# A nanobody against an abasic site processing protein

A tryptophan on a surface loop is the most distinctive residue of this site, with a cluster of arginines and lysines for company. The target is an abasic site processing protein from Alphaproteobacteria, possibly a single domain of it.

Target sequence: MCGRFTLYDLSKFNININYEFKPNFNISPGSSILILNENKLPIIINWGITANWSEKVKIFNSRSETLMVKKSFNNTKRCIFLANGYYEWKRIGQNKIPFYHFLSDEIMFFAGIYNDDGACIVTRESYSKINRIHSRQPVLLNYDNFNTWFDKTHDFECQFSIEMNIYEVSKSVNSVKNNSFKNIQKVKN

Starting nanobody: QVQLQESGGGLVQAGGSLRLSCAASGQTDSIDMMGWFRQAPGKEREFVALISRFDGNTYYADSVQGRFTISRDNAETTVYLQMNSLKPEDTAVYYCAAEVERTSYNPKDIDYWGQGTQVTVSS

Predicted starting complex, target first:
């Protein structure tokens, strides 16, 4: 459930913002987050789209496999989430073990959707190394395929080849109140 | 493929209690939201309650808030609906529902449904 990520080094993205940036090593659902809107401009929005049948329920993910057919997403625009990396938990019995996922340059773009209310991360079935951790992953973009994502009349199935780095981190990340650089430190063998 | 199996329905007098169970089996690792909808004769299927299997957050329809409690087992593959202070208006077929990730939880968009269990509340 692609539901935790980091954005601690905005300088890697070469964008200008008009507010004070604060590093976050544990961005959680319901937070205010930075996205690139349909015009590729940075905006702040809430992570979560209100369900159309309940004002209390927030939706944080949308599956790329069903995005075009689900009613809850009918009046959304495409956007891009900015991240340095993300967490996903591997279930081993009743244990949930957190793993940090990142690219070598610490730049990640998640495909997203948004409306006036909030934004969701678009997800897909996981591939390769990522599948060893969890069956779902964010749909990852790069500068070469932004326009393909924004073309809503075209099914987006393209994913660039990725050399994902993955390692176990401390369970301290489980608490959303823990916002420390230590959250992304590899646990000792 | 996920399969949902409900149990615990039945006939009860107004003011009574019932406990429904829904067990999920199969490829459940991506299922985050599980819960309950109900359908009375001649009416549309309506939301009752749901729980996130990952963080345990719960959500209720206004008509059942304070009377019904949704919970999960330690393995997070079974959800329960404790229904207290039952009213004749609660009479319906109760359906377990599950959705991959935290997406819409809209009855038109639900990924997996159980077969339903009848709850009948007599006056």
């Amino acid at each position: 459930m692609c539901g935790r990520f980091t954005l601690y080094d905005l300088s890697k993205f070469n964008i200008n913002i008009n507010y004070e940036f604060k590093p976050n090593f544990n961005i959680s659902p319901g937070s205010s987050i930075l996205i690139l809107n349909e015009n590729k401009l940075p905006i702040i929005i809430n992570w979560g789209i209100t369900a159309n049948w309940s004002e209390k329920v927030k939706i944080f993910n949308s599956r790329s496999e069903t995005l075009m057919v689900k009613k809850s997403f009918n009046n959304t625009k495409r956007c891009i989430f900015l991240a340095n990396g993300y967490y996903e938990w591997k279930r081993i019995g009743q244990n949930k073990i957190p793993f940090y996922h990142f690219l070598s340059d610490e730049i990640m773009f998640f495909a997203g959707i948004y409306n006036d209310d909030g934004a969701c991360i678009v997800t897909r079935e996981s591939y390769s190394k990522i599948n060893r951790i969890h069956s779902r992953q964010p749909v990852l973009l790069n500068y070469d395929n932004f326009n393909t994502w924004f073309d809503k009349t075209h099914d987006f199935e393209c994913q660039f080849s990725i050399e994902m780095n993955i390692y176990e981190v401390s369970k301290s990340v489980n608490s959303v109140k823990n916002n420390s650089f230590k959250n992304i430190q590899k646990v000792k063998n | 493929q996920v399969q949902l199996q409900e149990s615990g329905g039945g006939l009860v007098q107004a003011g009574g209690s019932l406990r429904l169970s829904c067990a999920a089996s199969g490829q459940t690792d991506s299922i985050d939201m599980m819960g309950w909808f109900r359908q009375a004769p001649g009416k549309e299927r309506e939301f009752v309650a749901l729980i996130s299997r990952f963080d345990g957050n719960t959500y209720y329809a206004d008509s059942v808030q304070g009377r019904f409690t949704i919970s999960r087992d330690n393995a997070e593959t079974t959800v329960y609906l404790q229904m207290n202070s039952l009213k004749p208006e609660d009479t319906a077929v109760y359906y377990c529902a599950a959705e991959v990730e935290r997406t819409s939880y809209n009855p038109k968009d639900i990924d997996y449904w159980g077969q339903g269990t009848q709850v009948t509340v007599s006056s």

All structures here are predicted, and each outcome reflects a computed assessment of the interface, not a measurement. Numbering is sequential along each chain. Each mutant is compared with the parent, the best design up to that point.

## Valine 100 to threonine, glutamate 101 to aspartate

Changing valine 100 to threonine and glutamate 101 to aspartate in CDR3 ranks worse. In the parent, Val100 lies against the target's Arg63 and Arg136, while Glu101 hydrogen-bonds to target Thr123 and forms a salt bridge with Arg136. The mutant has no reliable pose, and neither edit can be blamed alone.

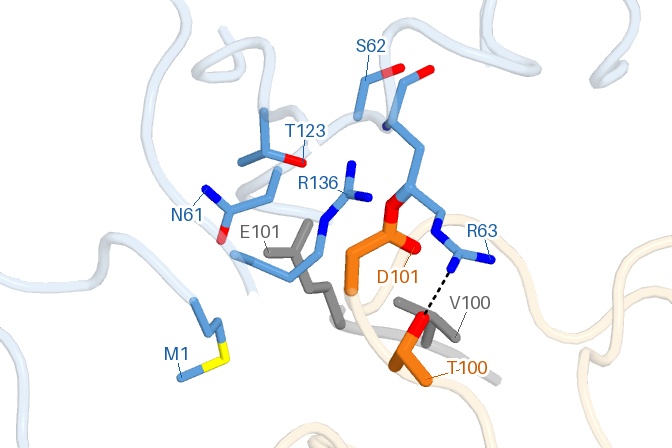
Valine 100 to threonine and glutamate 101 to aspartate, with old side chains gray, new ones orange and target residues, including Arg63, Thr123 and Arg136, blue. The close-ups each come from a single predicted structure, whose polar contacts are dashed; the text goes by what most predictions agree on, which may be fewer bonds.

## Tyrosine 105 to isoleucine

With tyrosine 105 to isoleucine in CDR3, the design ranks far better and becomes the parent. The tyrosine engages only the target's loop tryptophan, Trp53. Isoleucine keeps the backbone hydrogen bond there, adds others to target Asn52 and Ser72, and packs among Ile49, Ala51, Ile59 and Phe73. A compact, branched hydrocarbon probably fits this nonpolar patch better than a phenol. The binder's framework Phe37 also comes to rest on Trp53.

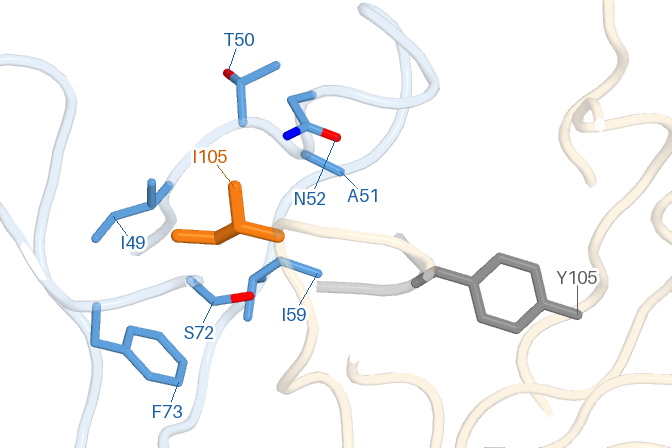
Tyrosine 105 to isoleucine among target Ile49, Ile59 and Phe73, with the old binder overlaid on the new pose.

## Asparagine 106 to tyrosine

Asparagine 106 to tyrosine, next along CDR3, ranks far worse. A backbone hydrogen bond to target Ser72 gives way to ring packing on Trp53. The pose shifts and the binder's Phe37 and Phe47 both lose Trp53, suggesting that the new ring displaces more useful framework contacts.

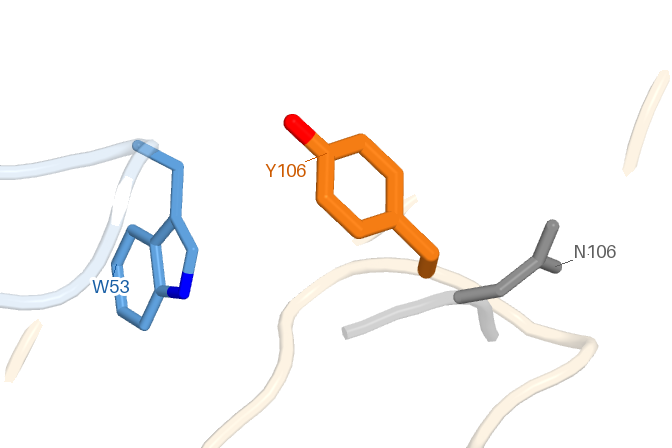
Asparagine 106 to tyrosine beside target Trp53, with the old binder overlaid on the new pose.

## Glutamate 101 to tyrosine

The mutant carrying glutamate 101 to tyrosine ranks far worse and cannot be placed with confidence. Glutamate sits against target Met1, Thr123 and Arg136. A bulky neutral ring cannot replace its salt bridge and may not fit.

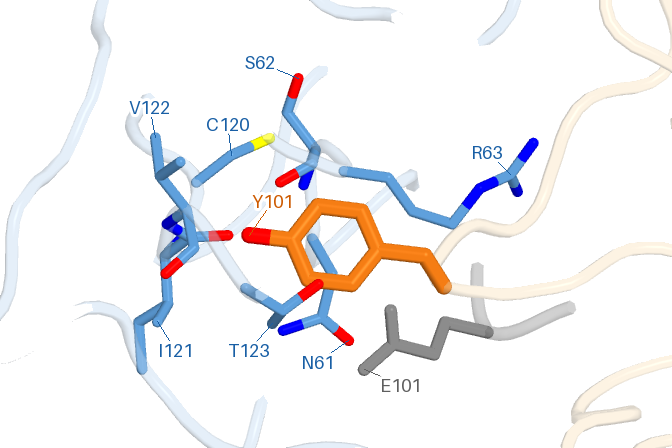
Glutamate 101 to tyrosine near target Asn61, Arg63 and Thr123, with the mutant overlaid on the parent's pose.

## Serine 104 to alanine

Trimming serine 104 to alanine in CDR3 ranks better, and the edit is carried forward alongside Ile105. The backbone hydrogen bond to target Trp53 survives, so the hydroxyl appears dispensable. Neighboring binder residues lose contacts with target Ala51 and Ser72, which leaves the gain unexplained.

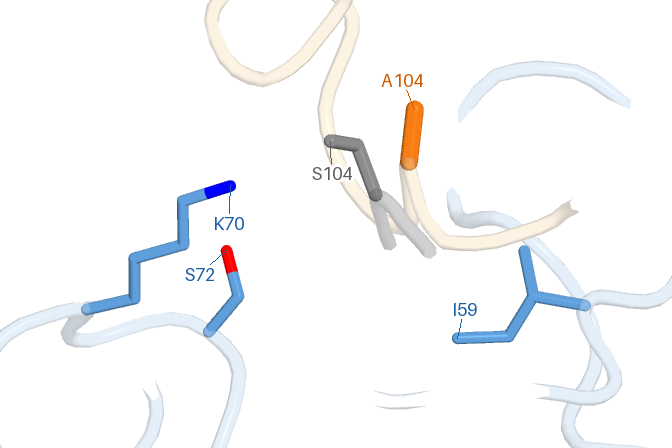
Serine 104 to alanine near target Ile59, Lys70 and Ser72.

## Serine 30 to threonine, tyrosine 59 to aspartate

Together, serine 30 to threonine in CDR1 and tyrosine 59 to aspartate in CDR2 rank far worse. Position 30 only grazes target Ser135 either way. Tyr59, however, lies on target Lys56 and Val57, which aspartate scarcely reaches. That lost packing is a plausible cause, though the edits are not separated.

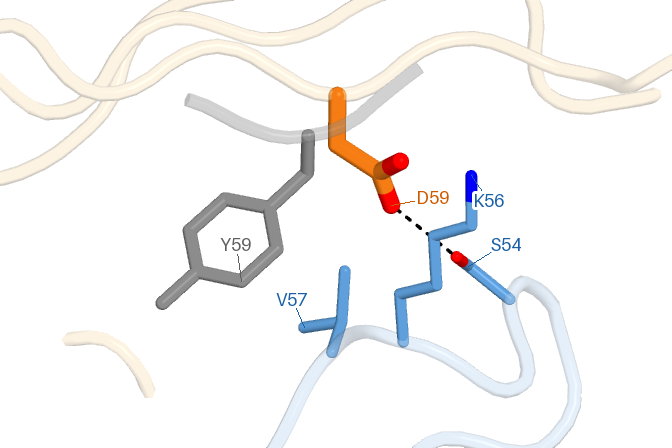
Tyrosine 59 to aspartate beside target Ser54, Lys56 and Val57.

## Leucine 50 to arginine, aspartate 111 to serine

Pairing leucine 50 to arginine in CDR2 with aspartate 111 to serine in CDR3 ranks far worse, with no dependable pose. The parent's Leu50 packs against target Trp53, and its Asp111 pairs with target Arg63. Either a charge in that hydrophobic contact or the missing salt bridge could be responsible.

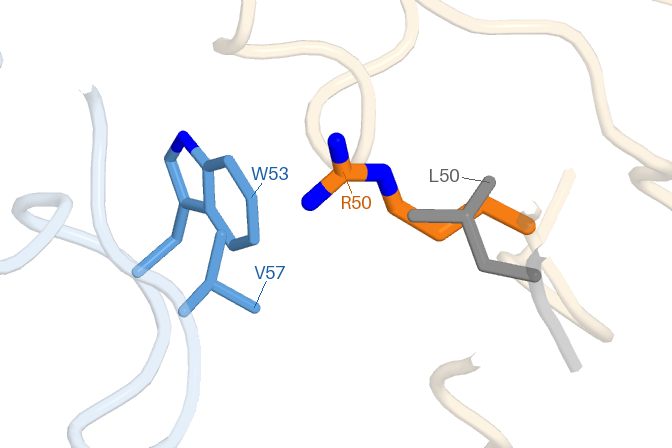
Leucine 50 to arginine near target Trp53 and Val57.

## Threonine 103 to serine

The CDR3 edit threonine 103 to serine ranks worse. Threonine packs against target Asn61, whereas serine merely brushes it and its surroundings. Losing the methyl group probably loosens the fit in this parent.

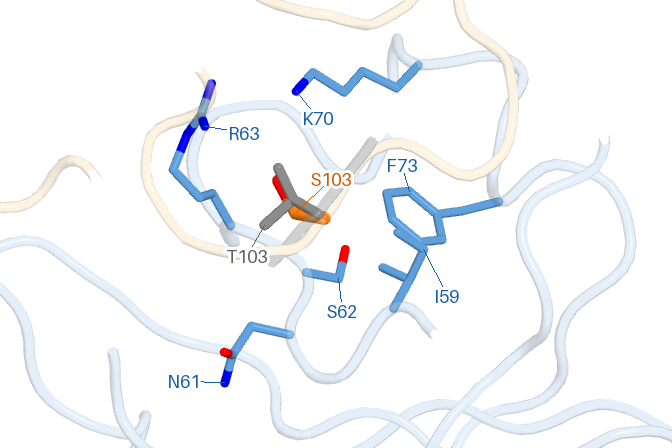
Threonine 103 to serine among target Ile59, Asn61 and Arg63.

## Phenylalanine 54 to leucine, glutamate 101 to threonine

A far worse ranking follows phenylalanine 54 to leucine in CDR2 combined with glutamate 101 to threonine. The edits remove both the ring that meets target Trp89 and the charge that pairs with Arg136. The pose is too uncertain to show new contacts, and either loss may matter.

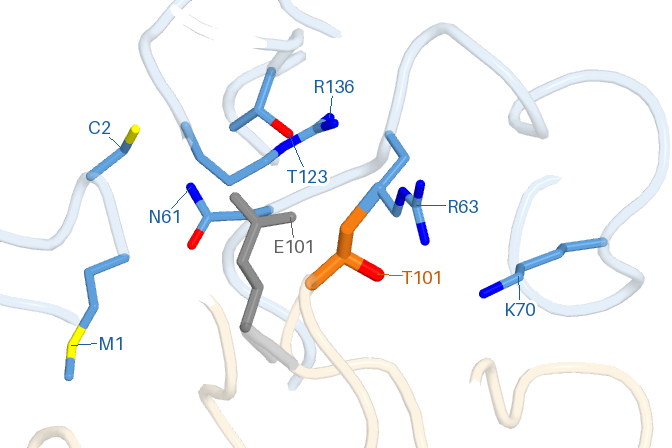
Glutamate 101 to threonine near target Asn61, Thr123 and Arg136.

## Phenylalanine 54 to tryptophan

Enlarging phenylalanine 54 to tryptophan ranks worse. The indole keeps target Trp89 and adds Met1, but backbone hydrogen bonds from binder Arg53 to target Lys96 and from binder Arg102 to target Asn61 disappear. The larger ring may nudge both loops out of place.

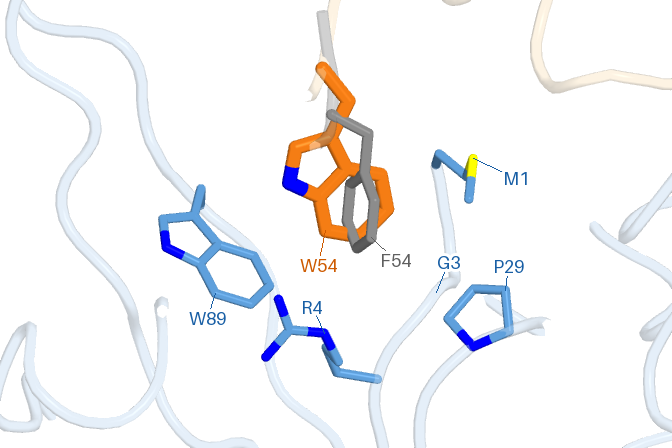
Phenylalanine 54 to tryptophan beside target Met1, Gly3 and Trp89.

## Arginine 53 to alanine

With arginine 53 to alanine in CDR2, the mutant ranks worse. The edit removes a positive charge close to target Arg91, but the backbone hydrogen bond to Lys96 goes too, and CDR3 loses contacts with target Asn61 and Arg63. These losses seem to outweigh any relief from repulsion.

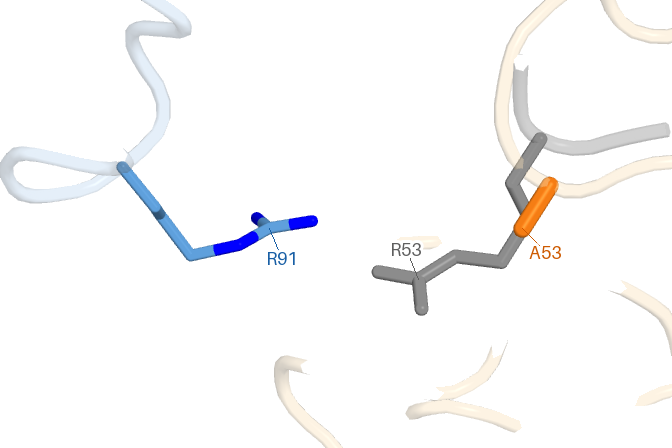
Arginine 53 to alanine beside target Arg91.

## Aspartate 29 to tyrosine, serine 30 to arginine

In CDR1, aspartate 29 to tyrosine plus serine 30 to arginine ranks far worse. Both original residues touch the target only lightly. The tyrosine finds no stable partner, and the arginine lands near target Arg136. Making the loop more positive probably suits this basic surface poorly, though each edit's share is unknown.

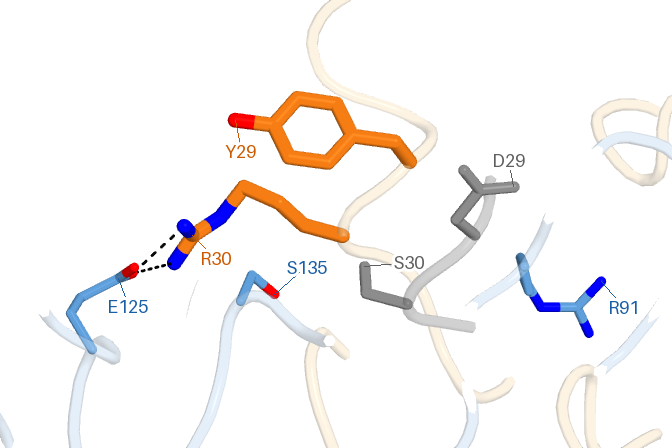
Aspartate 29 to tyrosine and serine 30 to arginine near target Arg91, Glu125 and Ser135.

## Phenylalanine 54 to serine, arginine 102 to phenylalanine

Combining phenylalanine 54 to serine with arginine 102 to phenylalanine ranks far worse. Serine trades packing on target Trp89 for a backbone hydrogen bond to Lys96. In CDR3, Arg102 hydrogen-bonds to the target's main chain at Lys58, Phe60 and Asn61, whereas phenylalanine offers only packing on Trp53, Val57 and Ile59. Either trade could account for the drop.

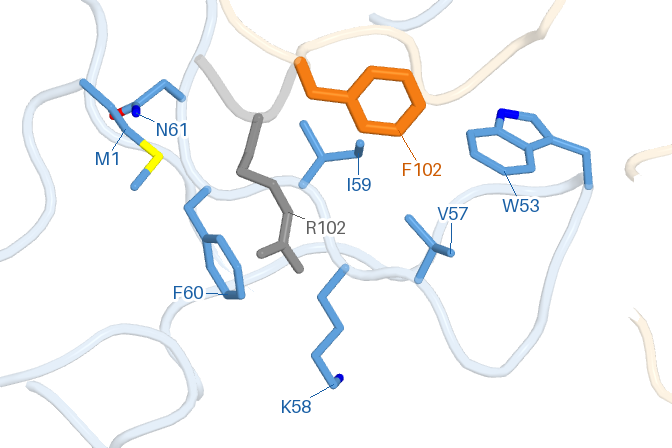
Arginine 102 to phenylalanine among target Trp53, Val57, Lys58 and Phe60.

## Glutamate 101 to aspartate, threonine 103 to serine

Made together, glutamate 101 to aspartate and threonine 103 to serine rank better, and both are carried forward. Aspartate preserves the bonds to target Thr123 and Arg136 and adds packing on Met1, while serine again makes only glancing contact. Since Ser103 alone ranks worse on the same parent, Asp101 makes the difference here. Yet it ranks worse alongside Thr100 in the starting design, so its value apparently depends on its neighbors.

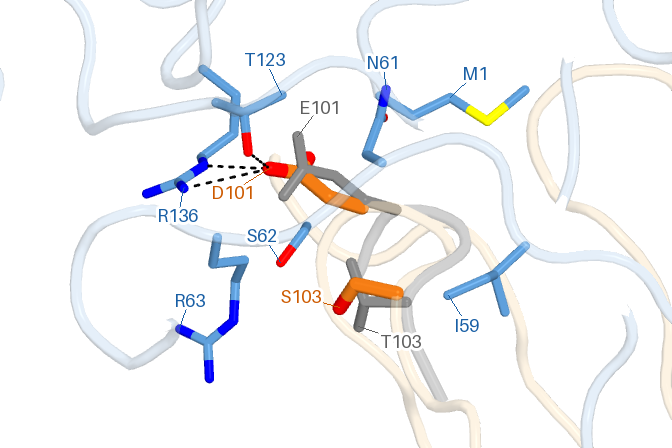
Glutamate 101 to aspartate and threonine 103 to serine near target Met1, Asn61, Thr123 and Arg136.

## Leucine 50 to methionine

Changing leucine 50 to methionine ranks far worse and leaves the pose uncertain. Leucine packs against target Trp53, and since methionine is also hydrophobic, the contact probably depends on leucine's branched shape.

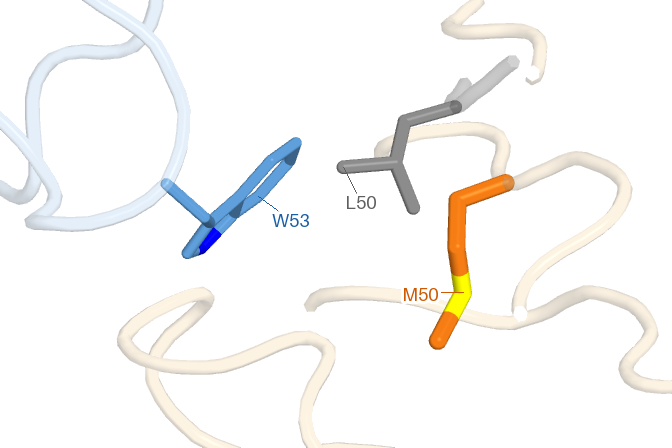
Leucine 50 to methionine beside target Trp53.

## What this target wants from a binder

The best design carries glutamate 101 to aspartate, threonine 103 to serine, serine 104 to alanine and tyrosine 105 to isoleucine. It ranks far better than the start, with a confidently predicted interface.

Final nanobody: QVQLQESGGGLVQAGGSLRLSCAASGQTDSIDMMGWFRQAPGKEREFVALISRFDGNTYYADSVQGRFTISRDNAETTVYLQMNSLKPEDTAVYYCAAEVDRSAINPKDIDYWGQGTQVTVSS

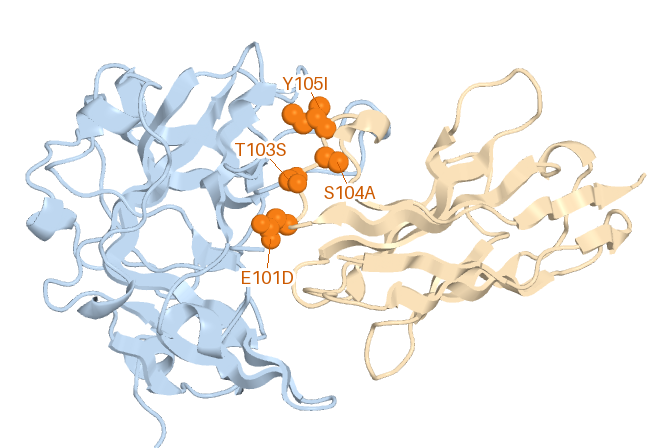
The final complex, with the target pale blue, the binder pale orange and the side chains that differ from the start as orange spheres.

The predictions favor a branched hydrophobic side chain at binder position 105, set among target Ile49, Ile59 and Phe73. They also favor an acid at 101 facing target Thr123 and Arg136, best as aspartate with small residues at 103 and 104. Around target Trp53, they prefer the binder's existing Phe37, Phe47 and Leu50, and against Trp89, phenylalanine at 54. The binder's Tyr59, Arg102 and Asp111 look worth keeping too, although that evidence comes from paired edits.

The predictions disfavor an aromatic ring at 106, a neutral residue at 101, a longer chain at 50 and a more positive CDR1. Even so, they prefer the binder's Arg53 to alanine, so removing an apparent charge clash is no assurance of a gain.